The target is a PqqD family protein: MPLLGRPGTTREGRNRMLALSSRVVRAHEPLSTEVHGETIMMDSQLGRYVNLDGVATAIWRELAEPIDVATLCDRLQARYAGDSETIRRDVLAFAAQLIENGLVRELD

The starting binder is a nanobody, numbered sequentially along its chain: QVQLVESGGGLVQPRGSLRLSCAASGFFLFPPGMSWYRQAPGKEREMVSTIENLFGITNYSDSVKGRFTISRDNAKNTVYLHMNSLKPEDTAVYYCNADTVPPNPWGQGTQVTVSS

All structures and binding outcomes here are model predictions, so experiments might show something different.

## Mutant 1

Could P to A at position 31 and N to S at position 53 boost the binder's affinity?

Result: Yes, predicted binding improves, making this the current lead. Binder S53 keeps the backbone hydrogen bond to target D53 and adds another, plausibly through its hydroxyl. The pose shifts, and A31 meets target P2 and L3, whereas proline only grazed D53. Either replacement could be responsible.

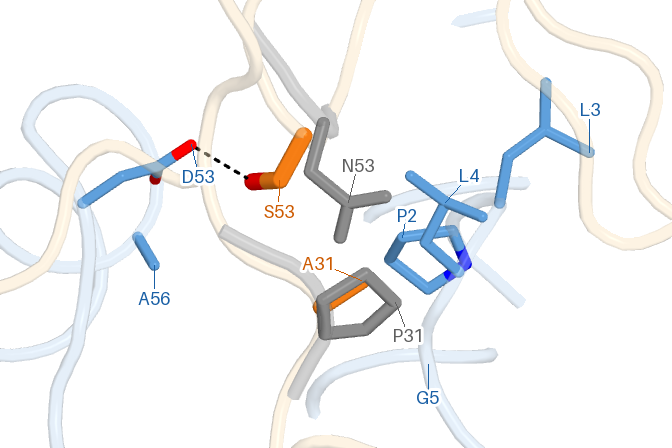
Replacements N to S at 53 and P to A at 31, old side chains gray and new orange, with target residues including P2, L3 and D53 in blue. Dashes in these pictures mark polar contacts in a single prediction; the discussion ignores those that don't recur across predictions.

## Mutant 2

Do L to K at position 54 and P to K at position 102 weaken or strengthen the binder's grip?

Result: They greatly weaken the predicted grip, and no reliable pose emerges. Binder L54 lay against target V55, D90 and F94, and P102 against target Y49. These largely nonpolar surroundings probably suit charged lysines poorly.

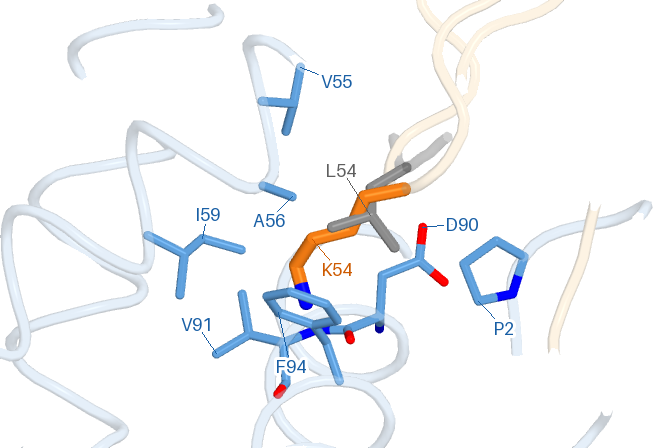
L to K at 54, overlaid on the earlier pose, with target V55, D90 and F94.

## Mutant 3

What is the expected outcome of L to F at position 29, T to L at 100, P to L at 102 and P to G at 103?

Result: Improved binding is predicted, and all four enter the current lead. Binder L102 retains target Y49 and adds I40, a plausible hydrophobic gain, while L100 still meets target N51. F29 loses leucine's contacts with target L46, R48 and Q97, and position 103 remains without a steady partner. The pose also shifts, so credit cannot be assigned.

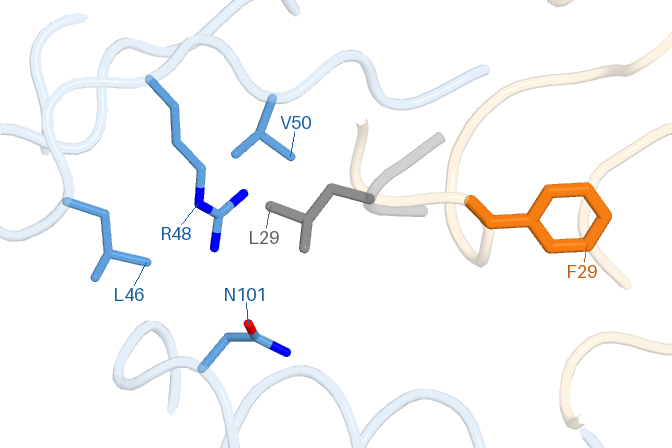
L to F at 29, with target L46, R48, V50 and N101.

## Mutant 4

Could F to Y at positions 28 and 30, G to T at 33 and L to A at 100 boost affinity?

Result: No, predicted binding falls. The phenylalanines covered target V50, N101, F94 and Q97, but the tyrosines only brush N101 and V50, perhaps because hydroxyls are costly to bury. Binder T33 gains a hydrogen bond to target D53 and A100 keeps target N51, without rescuing the mutant.

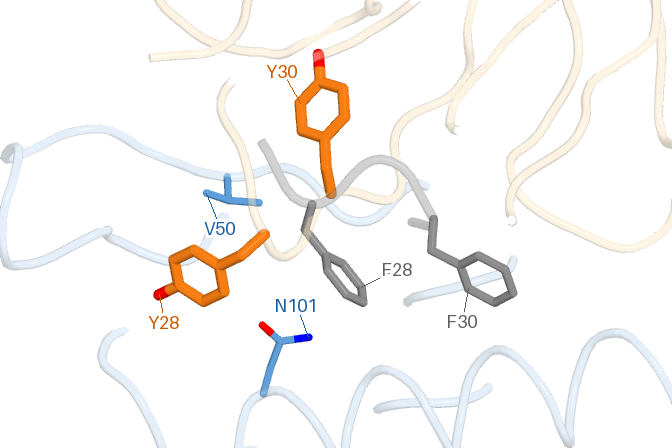
F to Y at 28 and 30, with target V50 and N101 and the old binder overlaid on the new pose.

## Mutant 5

Do F to M at position 55 and D to Y at position 99 loosen or tighten the grip?

Result: They loosen the modelled grip sharply. Binder F55 nestled among target V55, L76, Y80, I87, D90 and V91. Methionine loses the packing against Y80, D90 and V91, suggesting that the ring fills this pocket better. Position 99 stays marginal, while binder L102 loses target I40.

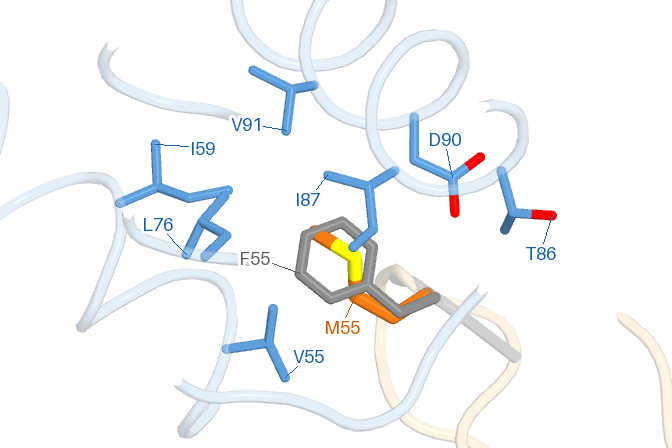
F to M at 55, with target V55, L76, I87 and D90.

## Mutant 6

What should follow from I to K at position 57 and D to N at position 99?

Result: Predicted binding is about unchanged, and the current lead stays. Binder position 57 loses target Y80, and 99 loses its faint contact with target E38 and N51. Either these matter little, or their loss is offset as binder E52 no longer sits beside the like-charged target D53.

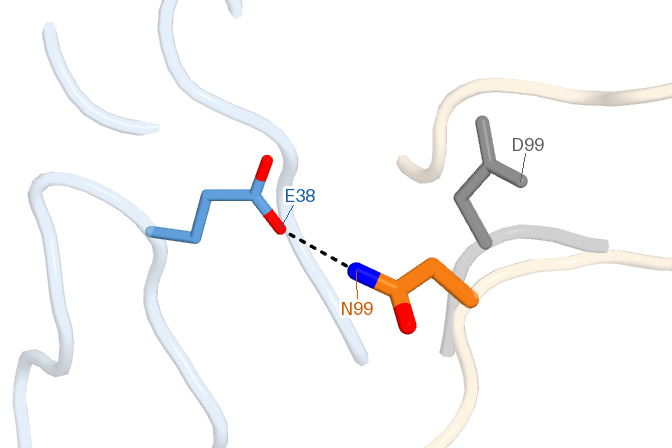
D to N at 99, with target E38.

## Mutant 7

Could A to I at position 31 and L to V at position 54 raise affinity?

Result: No, computed binding drops steeply. Binder A31 touched target L52 and shared a backbone hydrogen bond with D53, and isoleucine does neither. The shorter V54 keeps target F94 but loses V55 and D90. The pose shifts, possibly because side chains that branch near the backbone fit poorly here.

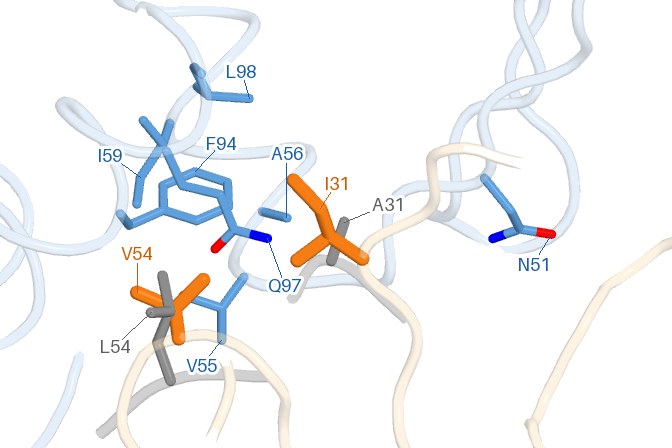
L to V at 54 and A to I at 31, with target N51, V55 and F94.

## Mutant 8

Do A to F at position 31 and L to E at position 102 weaken or strengthen binding?

Result: They are predicted to weaken it. Binder F31 loses alanine's hold on target L52 and D53, perhaps for lack of room. E102 trades packing against target I40 and Y49 for a hydrogen bond to N51, which may not repay the lost nonpolar contact.

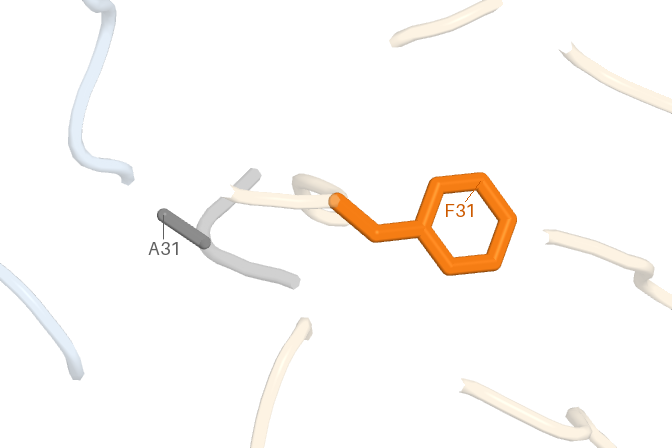
A to F at 31, with the old binder overlaid on the new pose.

## Mutant 9

What is the expected outcome of A to Y at position 31 and V to Y at position 101?

Result: Diminished binding is expected. Binder Y31 leaves target L52 and D53 and hydrogen-bonds to Q97 instead. Y101 keeps target V35 and I40 but loses valine's backbone bond to N51. Both weaken the links to target residues 51 to 53, a plausible cause.

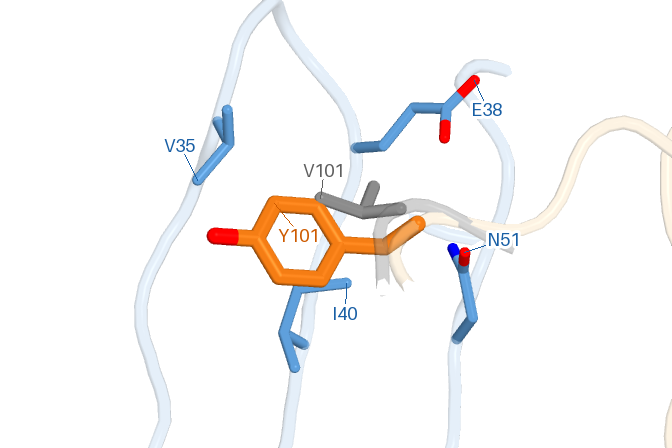
V to Y at 101, with target V35, E38, I40 and N51.

## Mutant 10

Could G to Y at position 33 and V to Y at position 101 boost binding?

Result: No, predicted binding is far poorer, with no dependable pose. Binder G33 skimmed target D53, while V101 engaged target V35, I40 and N51. Two large rings may crowd the interface, but there are no new contacts to confirm this.

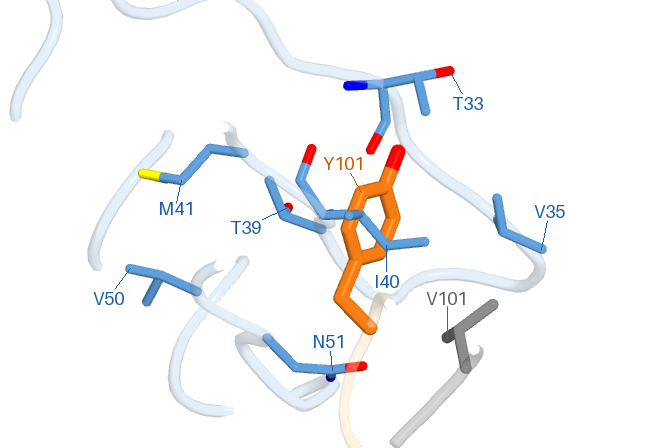
V to Y at 101, overlaid on the earlier pose, with target V35, I40 and N51.

## Mutant 11

Do F to Y at position 55 and L to D at position 102 loosen or tighten the grip?

Result: The modelled grip loosens greatly, and the binder docks differently. Y55 leaves phenylalanine's pocket for target D43, L46, V50, N101 and L103. D102 loses target I40 and Y49 and merely grazes M17. Added polarity at either hydrophobic site could be responsible.

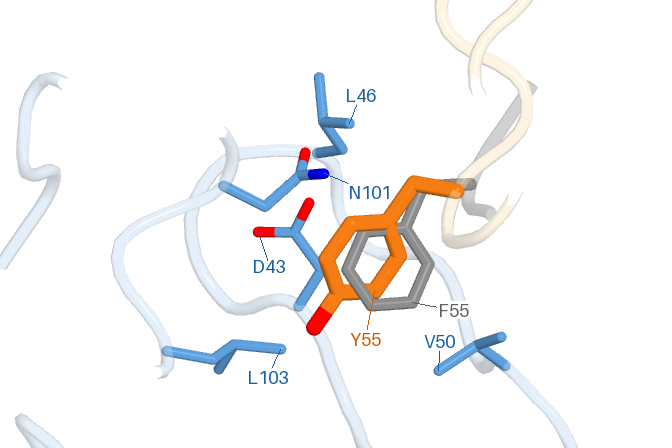
F to Y at 55, with target D43, L46 and V50 and the old binder overlaid on the new pose.

## Mutant 12

What should follow from F to L at position 30 and A to K at position 31?

Result: Predicted binding declines. Binder position 30 moves from target F94 and Q97 to V50 and N51, and binder F28 loses target V50 and N101. K31 keeps alanine's contacts and adds target N51, A56, F94 and Q97. The cost may therefore lie in the rearranged loop or in partly burying a charge.

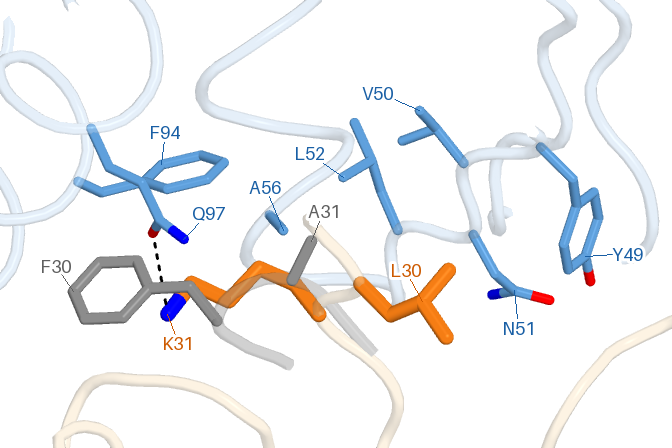
A to K at 31 and F to L at 30, with target V50, L52, F94 and Q97.

## Mutant 13

Could L to R at position 54 and I to F at position 57 raise affinity?

Result: No, computed binding is much worse, and no pose is trustworthy. Binder L54 rested against target V55, D90 and F94, and I57 against target Y80. As with lysine, a charge at 54 seems unwelcome, although neither replacement is tested alone.

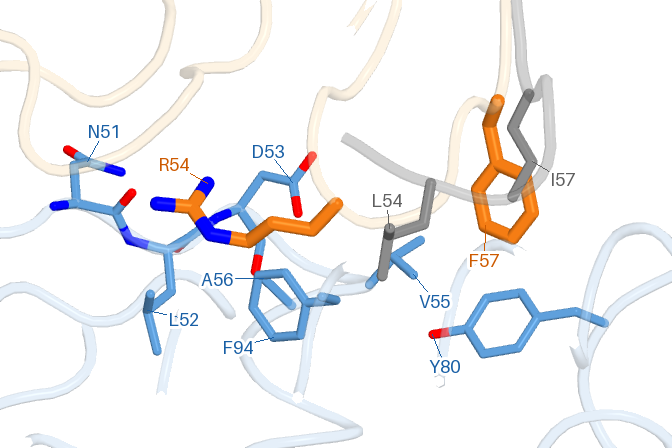
L to R at 54 and I to F at 57, overlaid on the earlier pose, with target V55, Y80 and F94.

## Mutant 14

Do F to L at position 28 and P to V at position 32 weaken or strengthen the grip?

Result: They strengthen the predicted grip, and both join the current lead. Binder L28 preserves contact with target V50 and N101, while V32 settles against target N51, which proline only brushed. Binder A31 gains target F94, and G33 forms a backbone hydrogen bond to target D53. Removing proline may let the loop sit closer, though L28 could also contribute.

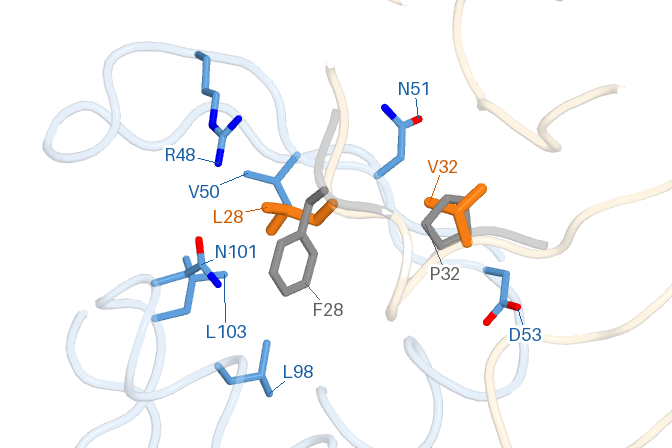
F to L at 28 and P to V at 32, with target V50, N51, D53 and N101.

## Mutant 15

What is the expected outcome of S to D at position 53 and V to L at position 101?

Result: Greatly diminished binding is expected. The binder's new aspartate loses serine's hydrogen bonds to target D53 and puts like charges together, despite bonding to the backbone of target A56. Binder L101 keeps all of valine's contacts, so position 53 is the likelier cause.

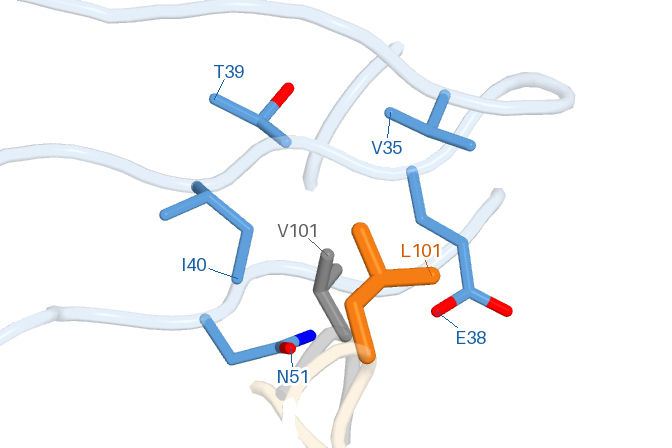
V to L at 101, with target V35, E38, I40 and N51.

## Mutant 16

Could A to G at position 31, V to I at 32, G to W at 56 and I to N at 57 boost affinity?

Result: No, predicted binding falls sharply. Binder G31 keeps its backbone bond to target D53 but, lacking a methyl group, loses L52 and F94. N57 loses target Y80. Meanwhile I32 adds target L52, and W56 reaches target T86 where glycine skimmed D90. These mixed changes single out no cause.

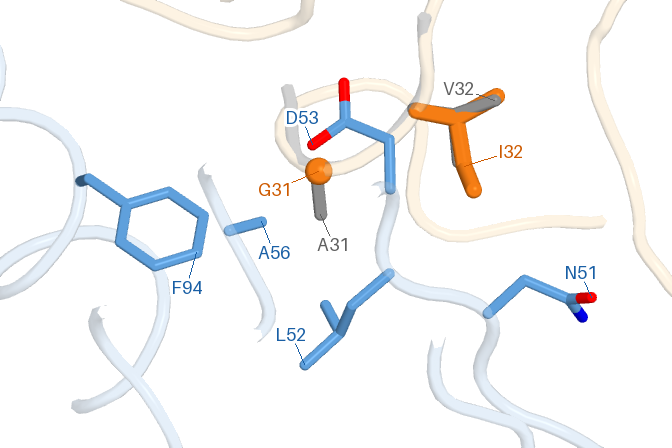
A to G at 31 and V to I at 32, with target N51, L52, D53 and F94.

## What this target wants

The best design is mutant 14, which carries forward the replacements of mutants 1 and 3 and is predicted to bind far better than the start: QVQLVESGGGLVQPRGSLRLSCAASGFLFFAVGMSWYRQAPGKEREMVSTIESLFGITNYSDSVKGRFTISRDNAKNTVYLHMNSLKPEDTAVYYCNADLVLGNPWGQGTQVTVSS

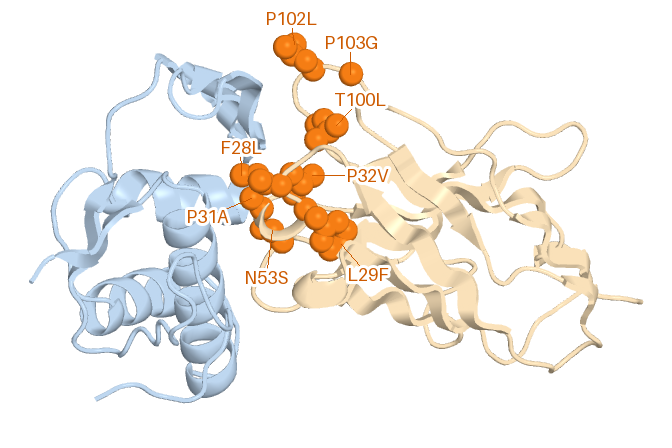
The final complex, with the target pale blue, the binder pale orange and side chains that differ from the start as orange spheres.

The predictions favor hydrophobic anchors around a hydrogen-bonded center. In CDR2, binder F55 fills the pocket lined by target L76, Y80, I87 and V91, while L54 covers target V55, I59 and F94. In CDR1, binder F30 meets target F94, Q97 and L98, and L28 lies against target V50. In CDR3, aliphatic V101 and L102 together cover target V35 and I40.

At the center, the predictions favor compact, uncharged residues. Binder A31, G33 and S53 hydrogen-bond to target D53, while binder V32 and the backbone of V101 hold target N51.

They disfavor charge at binder positions 54 and 102, an acid at 53, methionine or tyrosine at 55, replacing F30 or A31, and tyrosine at 33 or 101. Because every mutant combines replacements, these preferences remain inferences.